# A nanobody against a Myxococcota glycerophosphoryl diester phosphodiesterase

The target was a glycerophosphoryl diester phosphodiesterase from Myxococcota, or possibly one domain of it: MMILAHRGASDAYLENTLPAFLHALERGADGVELDVQLSRDGEVVVFHDPDLIRLAGRQQRIEHTTWDELAQVQLHRNQRIPRLADLLAAYPTDRWLNVELKAGGPAVAQKTVALLAGRPKVILSSFDPRLLLAARAAGSAYEHALLLAAQSPPFLHVGGAQAFGCGAVHLDHRLTTAATVARYHAQGLVVGVWTVNGLLRKQEVAAWGVDRIITDCP

The starting binder was a 120-residue nanobody: QGQLVESGGGLVQPGGSLRLSCADAGSFAGIYIMGWYRQAPGKERELVARIFDDGSITYADFVKGRFTISRDNAKSTLYLQMNSLKPEDTAMYYCAKRPRLTLLGGELYWGQGTRVTVSA

Computed backbone of the complex, before any changes:
Amino acid sequence: MMILAHRGASDAYLENTLPAFLHALERGADGVELDVQLSRDGEVVVFHDPDLIRLAGRQQRIEHTTWDELAQVQLHRNQRIPRLADLLAAYPTDRWLNVELKAGGPAVAQKTVALLAGRPKVILSSFDPRLLLAARAAGSAYEHALLLAAQSPPFLHVGGAQAFGCGAVHLDHRLTTAATVARYHAQGLVVGVWTVNGLLRKQEVAAWGVDRIITDCP
Amino acid sequence: QGQLVESGGGLVQPGGSLRLSCADAGSFAGIYIMGWYRQAPGKERELVARIFDDGSITYADFVKGRFTISRDNAKSTLYLQMNSLKPEDTAMYYCAKRPRLTLLGGELYWGQGTRVTVSA
């Protein structure tokens, strides 16, 4: 079973930052999960929210802000928004990296795949299967995981992973049961669950035979 | 892709043991997820155990430490050691593989199966 740190060791460090990622690996996580989107001028940035309200107290949207402006933003705990390129220069190649494509249309997929070229141990994921198709069209040779939650269209729960060329599903743990895991496994899919933080819940989902746990507290 | 051939099935009493083998004539070369599946009469096929190319392992909930999956890449052979067998383990057992990277949508490649019968 693989342990992926959700936005890094985000229980202790600011999410989606290099300290959070490196600390997760020090705790023995097999890898990290992170979120990417595009700045106004097309830079691939590591950041979850569409705006800076929660992590910096600013009304600005990522998609409307240039990288030069984003680089000057101070997040909580004296942190900065990473570029994916700068993160990859510091992240080891012998640990897993799950990159979630959040927003930016086909361009985020194209630029992300280009930045990841030649890197081993990568999983691309998205709630939007069109971004995963765009990554494949851009030459991704990586495993793709379809993210599924309660708000996901019902047809994606039934056959979305196969229809969109995904070898994995990453499920909201609250929608997941032993029967759910068995059903996806019967289809040959890898099953991950997110975001699992409670020790008892981690033990329960592990007992069901999930392949991956995505957690804030690795 | 090669043909998967299972062996080692048979009749065994409750509490007994069997070792299943799966030979891959095509080779384990490449990045494959290998697994054991079973199908009892009138039931859907279900995962028993799976081993990834990096050596990580997933077991189905019903295994509860009774079975062990392993592989020998030099012999291109996958194993399932089955201990403490119960009547509900009676099924046709299949070896399967799929590429880890699902460039074209990963389907499982199946063997022909080996029968396991656990009866008092």
């Amino acid at each position: 079973m693989m342990i992926l740190a959700h936005r890094g060791a985000s229980d202790a460090y600011l999410e989606n930052t290099l300290p959070a990622f490196l600390h997760a690996l020090e705790r023995g996580a097999d890898g990290v999960e992170l979120d990417v989107q595009l700045s106004r001028d097309g830079e691939v940035v590591v950041f979850h929210d569409p705006d800076l309200i929660r992590l910096a107290g600013r009304q600005q949207r990522i998609e409307h802000t240039t990288w030069d402006e984003l680089a000057q933003v101070q997040l909580h705990r004296n942190q900065r928004i990473p570029r994916l390129a700068d993160l990859l220069a510091a992240y080891p190649t012998d640990r897993w990296l799950n990159v979630e494509l959040k927003a930016g249309g086909p361009a985020v997929a194209q630029k992300t795949v280009a930045l990841l070229a030649g890197r081993p141990k990568v999983i691309l994921s998205s709630f939007d299967p069109r971004l995963l198709l765009a990554a494949r069209a851009a030459g991704s040779a990586y495993e793709h995981a379809l993210l599924l939650a309660a708000q996901s269209p019902p047809f994606l729960h039934v056959g979305g992973a196969q229809a969109f060329g995904c070898g994995a599903v990453h499920l909201d743990h609250r929608l997941t049961t032993a029967a759910t895991v068995a059903r996806y496994h019967a289809q040959g899919l890898v099953v991950g669950v997110w975001t699992v933080n409670g020790l008892l819940r981690k033990q329960e989902v592990a007992a069901w035979g999930v392949d991956r746990i995505i957690t804030d507290c690795p | 892709q090669g043909q998967l051939v299972e062996s080692g099935g048979g009749l065994v009493q409750p509490g007994g043991s069997l070792r299943l083998s799966c030979a891959d004539a095509g080779s384990f070369a490449g990045i494959y997820i290998m697994g054991w599946y079973r199908q009892a009469p009138g039931k859907e096929r279900e995962l028993v155990a799976r081993i990834f190319d990096d050596g990580s392992i997933t077991y189905a909930d019903f295994v509860k430490g009774r079975f062990t999956i392993s592989r020998d890449n030099a012999k291109s052979t996958l194993y399932l050691q089955m201990n403490s067998l119960k009547p509900e383990d009676t099924a046709m057992y299949y070896c399967a593989k799929r590429p880890r990277l699902t460039l074209l949508g990963g389907e499982l490649y199946w063997g022909q199966g080996t029968r396991v019968t656990v009866s008092a």

Residues are numbered sequentially along each chain, not by an antibody scheme. All structures and binding effects described here were computed, not measured.

The site consisted mostly of loops, bordered by helices and strands. From the binder's CDR2 loop, Arg50, Phe52 and Thr58 converged on target Asp211. CDR3 reached target Trp96, Arg136, Ala141 through Glu143, Gly167 and Gly188. In the framework, Tyr37 and Leu47 met target His185, while Asp61 lay against target Ala207 and Trp208.

## Arg50 to Ile

Binder Arg50, here changed to Ile, had formed a salt bridge with target Asp211 and a hydrogen bond to the backbone of Leu189. The edit was predicted to weaken binding, so the starting design remained the running best. The variant could not be placed reliably on the target, but Ile can supply neither polar interaction, which probably explained the loss.

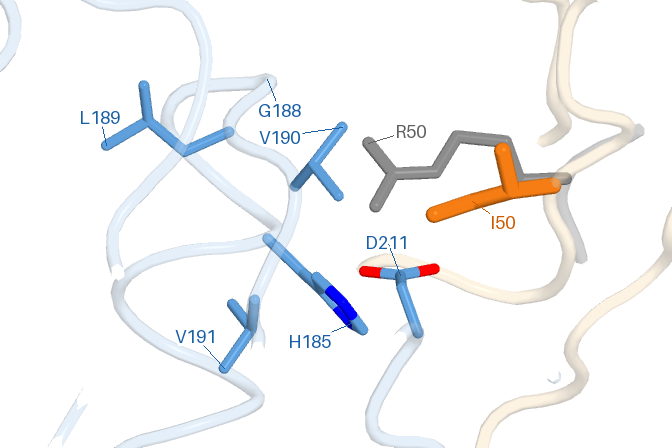
Arg50 to Ile, overlaid on the earlier pose near target Leu189 and Asp211, with the old side chain gray, the new one orange and target residues blue. Dashes in these pictures mark polar contacts in a single prediction; the text follows the consensus of the predictions, so the two can differ.

## Leu103 to Trp

In CDR3, Trp replaced Leu103, which had rested against target Arg136 and Ala141. Binding was predicted to strengthen greatly, and the variant became the running best.

Trp103 lay against a different patch, target Gly188 and Leu189. Binder Thr102 picked up target Ala141, while binder Leu101 lost Ala141 and Tyr142. Glycine leaves the backbone exposed, and a broad indole ring plausibly covered that surface well.

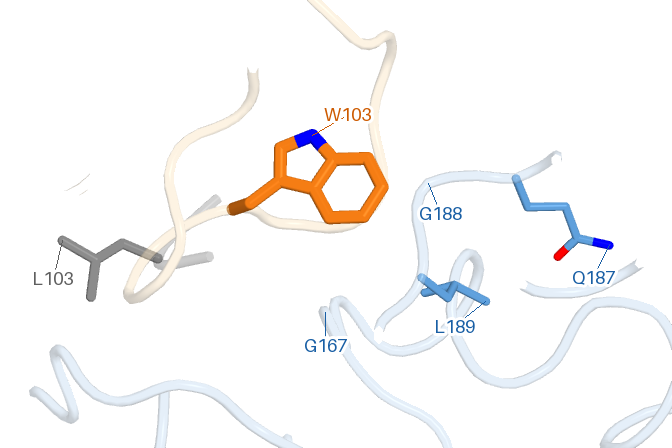
Leu103 to Trp near target Gly188 and Leu189, with the old binder overlaid on the new pose.

## Leu104 to Pro

Binder Leu104, which only grazed target Gln162 and Gly165, was changed to Pro. This was predicted to destabilize the complex and was not kept. Pro104 found no lasting partner, and although binder Trp103 gained target Gly165, binder Thr102 lost Ala141. Proline's constrained backbone may have bent the loop unfavorably.

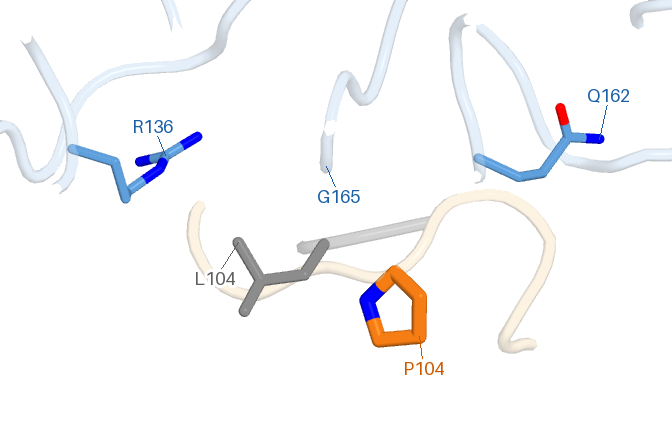
Leu104 to Pro beside target Arg136, Gln162 and Gly165.

## Trp103 to Asn

Asn took the place of binder Trp103, which had covered target Gly188 and Leu189. Predicted binding weakened, and Trp stayed. Asn103 merely brushed target Arg136 and Gly165, and binder Thr102 lost its contact with Ala141. With both Leu and Asn faring worse than Trp, the position appeared to favor a large aromatic surface.

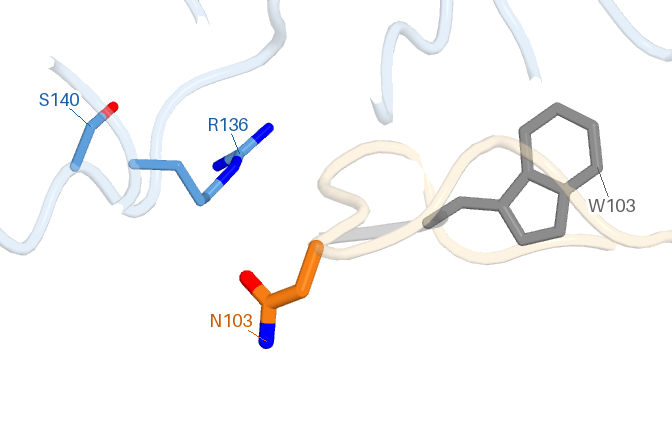
Trp103 to Asn near target Arg136 and Ser140, with the old binder overlaid on the new pose.

## Arg98 to Ile

Binder Arg98, hydrogen-bonded to the backbone of target Gly167 and Gly188, was changed to Ile. The edit was predicted to destabilize the complex severely and was dropped. No dependable arrangement of the two chains emerged. Arginine can donate hydrogen bonds to several backbone carbonyls at once, so a hydrocarbon side chain likely removed an anchor.

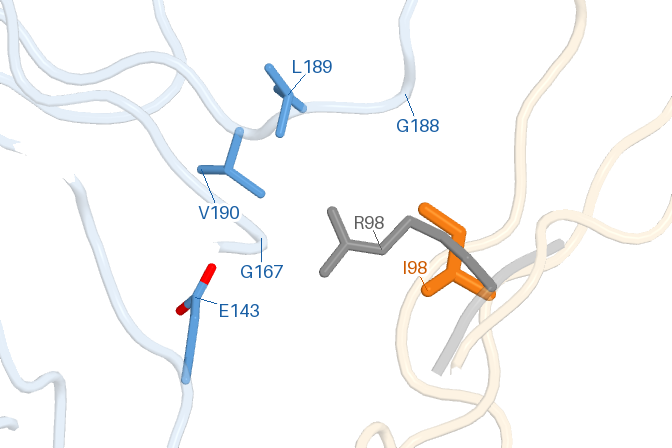
Arg98 to Ile, overlaid on the earlier pose near target Gly167 and Gly188.

## Phe52 to Tyr

Changing binder Phe52 to Tyr added a hydroxyl to a ring that sat against target Val190 and Asp211. Binding was predicted to weaken sharply, so Phe was retained. The variant's placement was too uncertain to reveal new contacts. The hydroxyl may have lacked room, or been buried without a suitable partner.

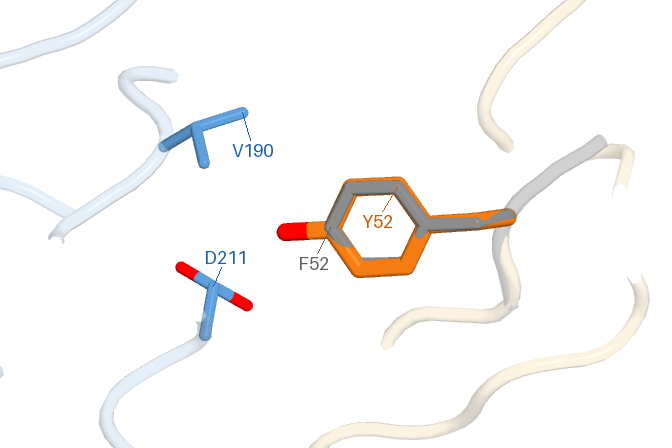
Phe52 to Tyr, overlaid on the earlier pose beside target Val190 and Asp211.

## Asp54 to Ser and Tyr59 to Phe

This variant combined two CDR2 edits, Asp54 to Ser and Tyr59 to Phe. Asp54 had skimmed target Met2 and Trp96, and Tyr59 had skimmed target Trp208 and Gly209. Together the edits were predicted to weaken binding greatly, and neither was kept. The variant had no reliable docking position. Such faint original contacts did not explain the loss, and neither edit could be singled out.

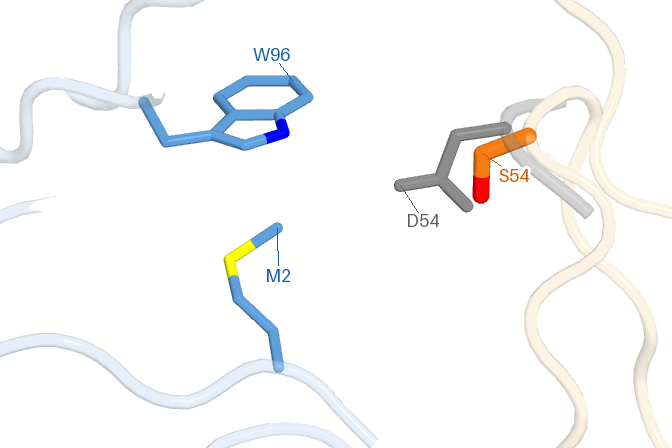
Asp54 to Ser, overlaid on the earlier pose near target Met2 and Trp96.

## Arg100 to Trp

Trp replaced binder Arg100, which lay against target Trp96 but also near the like charge of target Arg212. A large destabilization of the complex was predicted, and the running best stood. The new contacts could not be established. Any relief of charge repulsion was perhaps outweighed by the poor fit of a rigid ring in a space occupied by a flexible chain.

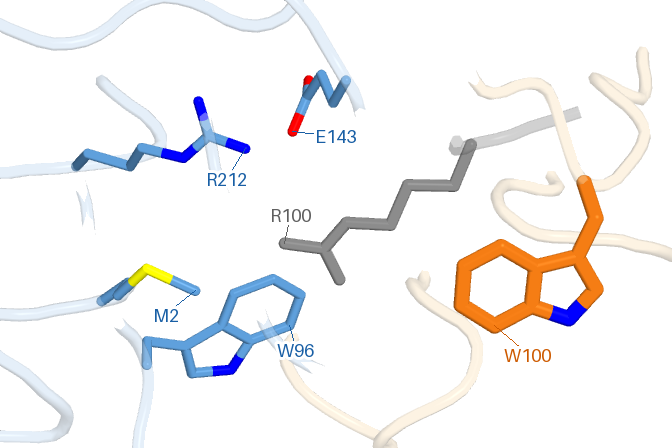
Arg100 to Trp, overlaid on the earlier pose near target Trp96, Glu143 and Arg212.

## Ser56 to Phe and Ile57 to Tyr

Binder Ser56 became Phe and Ile57 became Tyr; both had made only glancing contact with target Met1. Predicted binding was essentially unchanged, and the pair was not carried forward.

Phe56 lay against target Met1, Met2 and Asp30, and Tyr57 formed a main-chain hydrogen bond with the backbone of Met1. In CDR3, Leu101 regained target Tyr142, but Thr102 lost target Ala141 and Trp103 lost target Leu189. The gains and losses may have cancelled.

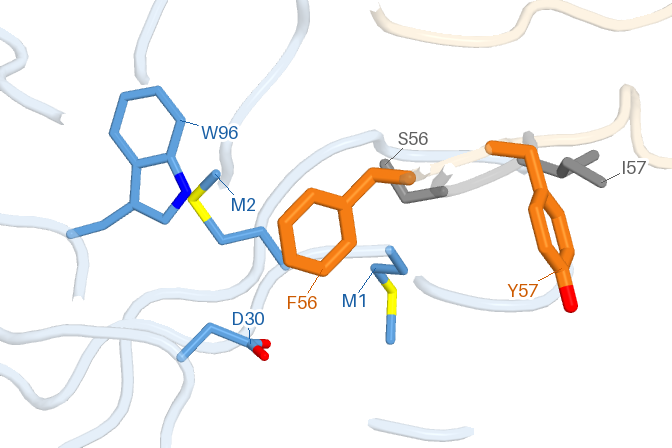
Ser56 to Phe and Ile57 to Tyr beside target Met1, Met2 and Asp30.

## Leu104 to Gln

Binder Leu104, still in marginal contact with target Gln162 and Gly165, was changed to Gln. The edit was predicted to stabilize the complex and joined Trp103 in the running best. Gln104 settled against target Arg136 and Gly165, although binder Thr102 lost Ala141. A flexible, polar side chain probably suited the neighborhood of a charged arginine better than Leu or Pro did.

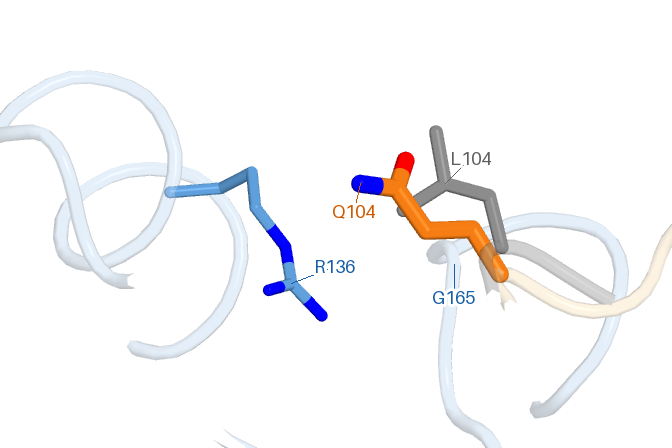
Leu104 to Gln beside target Arg136 and Gly165.

## Ser56 to Arg and Thr102 to Val

Binder Ser56 was changed to Arg, and Thr102 to Val. Ser56 had only brushed target Met1, and Thr102 by now had no persistent contact. The pair was predicted to strengthen binding greatly, and both edits entered the running best.

Arg56 lay along target Met2 and formed a salt bridge with Asp30, while Val102 nestled against target Arg136 and Ala141. Binder Arg98 added close contact with target Gly167, and binder Arg100 recovered a salt bridge to target Glu143 seen in the starting design. Charge pairing and nonpolar contact could both have contributed, and this variant alone did not separate them.

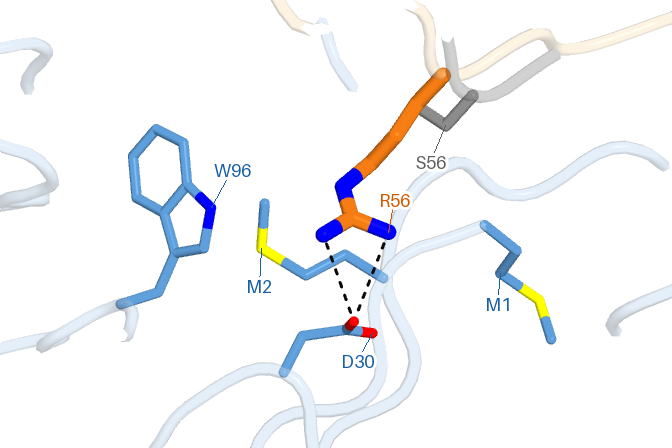
Ser56 to Arg beside target Met1, Met2 and Asp30.

## Arg98 to Ile in the edited CDR3

Binder Arg98 was again changed to Ile, now in a design where it lay against target Gly167 as well as bonding to the Gly167 and Gly188 backbone. Once more binding was predicted to weaken greatly, and Arg stayed.

Ile98 touched target Gly188 but made no hydrogen bonds. Binder Arg100 lost its salt bridge, and binder Trp103 lost Gly188. New hydrogen bonds from binder Tyr32 to target Glu143 and Arg212 did not compensate, suggesting that Arg98 also helped position the rest of CDR3.

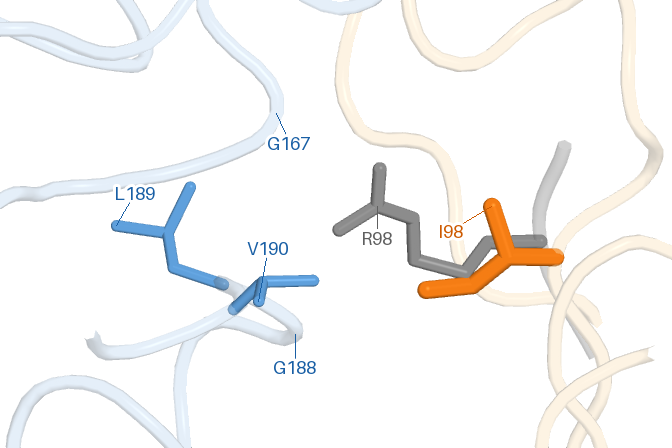
Arg98 to Ile beside target Gly167, Gly188, Leu189 and Val190.

## Ile57 to Thr

Thr replaced binder Ile57, which had lightly touched target Met1. The predicted stability of the complex stayed about level, and Ile was retained. Like Tyr57 earlier, Thr57 formed a backbone-to-backbone hydrogen bond with Met1. That bond needed no particular side chain and apparently added little.

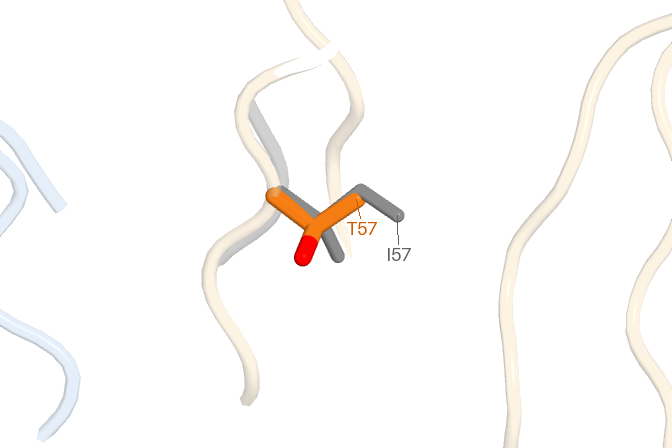
Ile57 to Thr, with no target residue near enough to be drawn.

## Arg56 to Val

Binder Arg56, which contacted target Met2 and paired with Asp30, was changed to Val. This was predicted to destabilize the complex and was discarded. Val56 reached only target Met1. Binder Ile57 gained a backbone hydrogen bond to Met1, and binder Arg100 came close to the positive charge of target Arg212. Because Val102 was unchanged, the result supported a contribution from Arg56 itself, probably through its reach and charge.

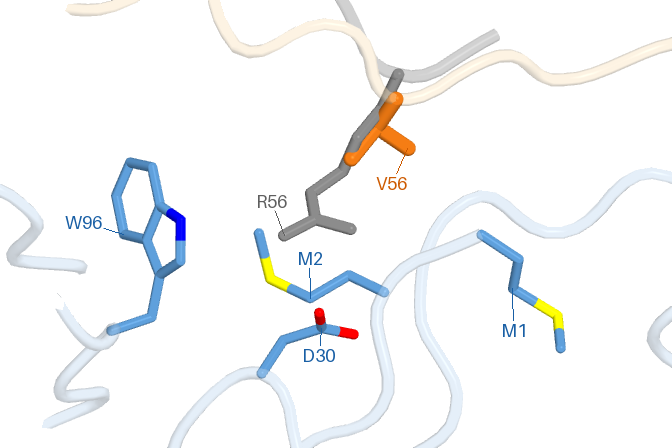
Arg56 to Val beside target Met1, Met2 and Asp30.

## Thr58 to Ile

Ile replaced binder Thr58, which had touched target Gly209 and hydrogen-bonded to Asp211. The edit was predicted to leave binding much the same, and the running best was unchanged. Ile58 lost the hydrogen bond but still contacted both residues and added target Met1. The extra nonpolar contact may have offset the missing bond.

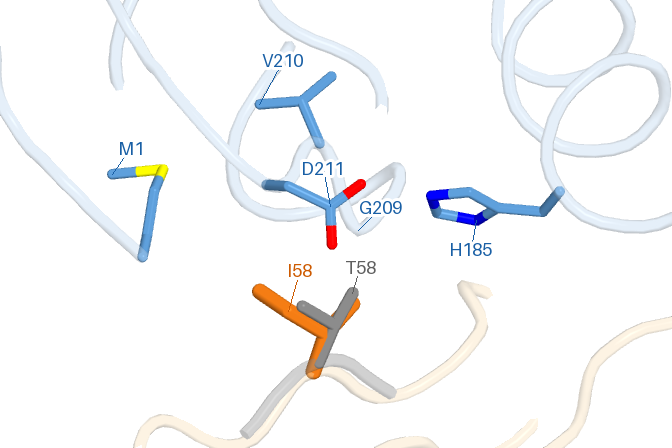
Thr58 to Ile beside target Met1, Gly209 and Asp211.

## The design with Arg56, Val102, Trp103 and Gln104

The overall best design carried Ser56 to Arg, Thr102 to Val, Leu103 to Trp and Leu104 to Gln. Its interface was modelled with confidence, and it was predicted to bind far more strongly than the starting nanobody.

Its sequence was: QGQLVESGGGLVQPGGSLRLSCADAGSFAGIYIMGWYRQAPGKERELVARIFDDGRITYADFVKGRFTISRDNAKSTLYLQMNSLKPEDTAMYYCAKRPRLVWQGGELYWGQGTRVTVSA

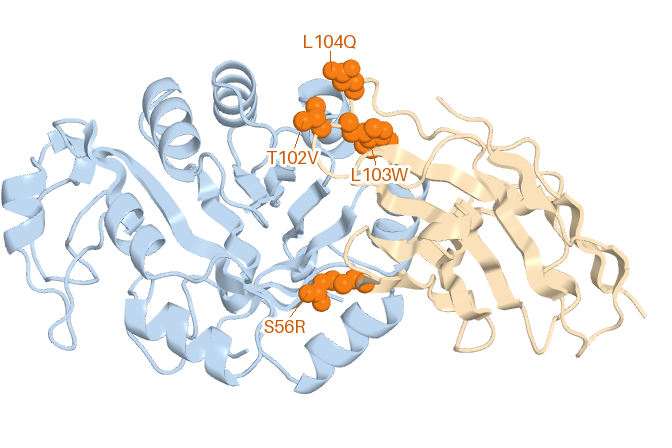
The whole final complex, with the target pale blue, the binder pale orange and the side chains that differ from the start as orange spheres.

## What this target wants from a binder

The predictions favored arginines that reached specific partners on the target: binder Arg50 to Asp211, Arg56 to Asp30, Arg98 to the Gly167 and Gly188 backbone, and Arg100 to Trp96 and Glu143. They also favored Phe at binder position 52 against target Val190, and Trp at 103 over target Gly188 and Leu189. Polar Gln was preferred at binder position 104. Val fitted at 102, though its effect was never isolated, and positions 57 and 58 tolerated the substitutions tried.

The predictions argued against hydrophobic replacements for those arginines, a hydroxyl on the ring at 52, a small polar residue at 103, Pro at 104, and the combination of Ser54 with Phe59.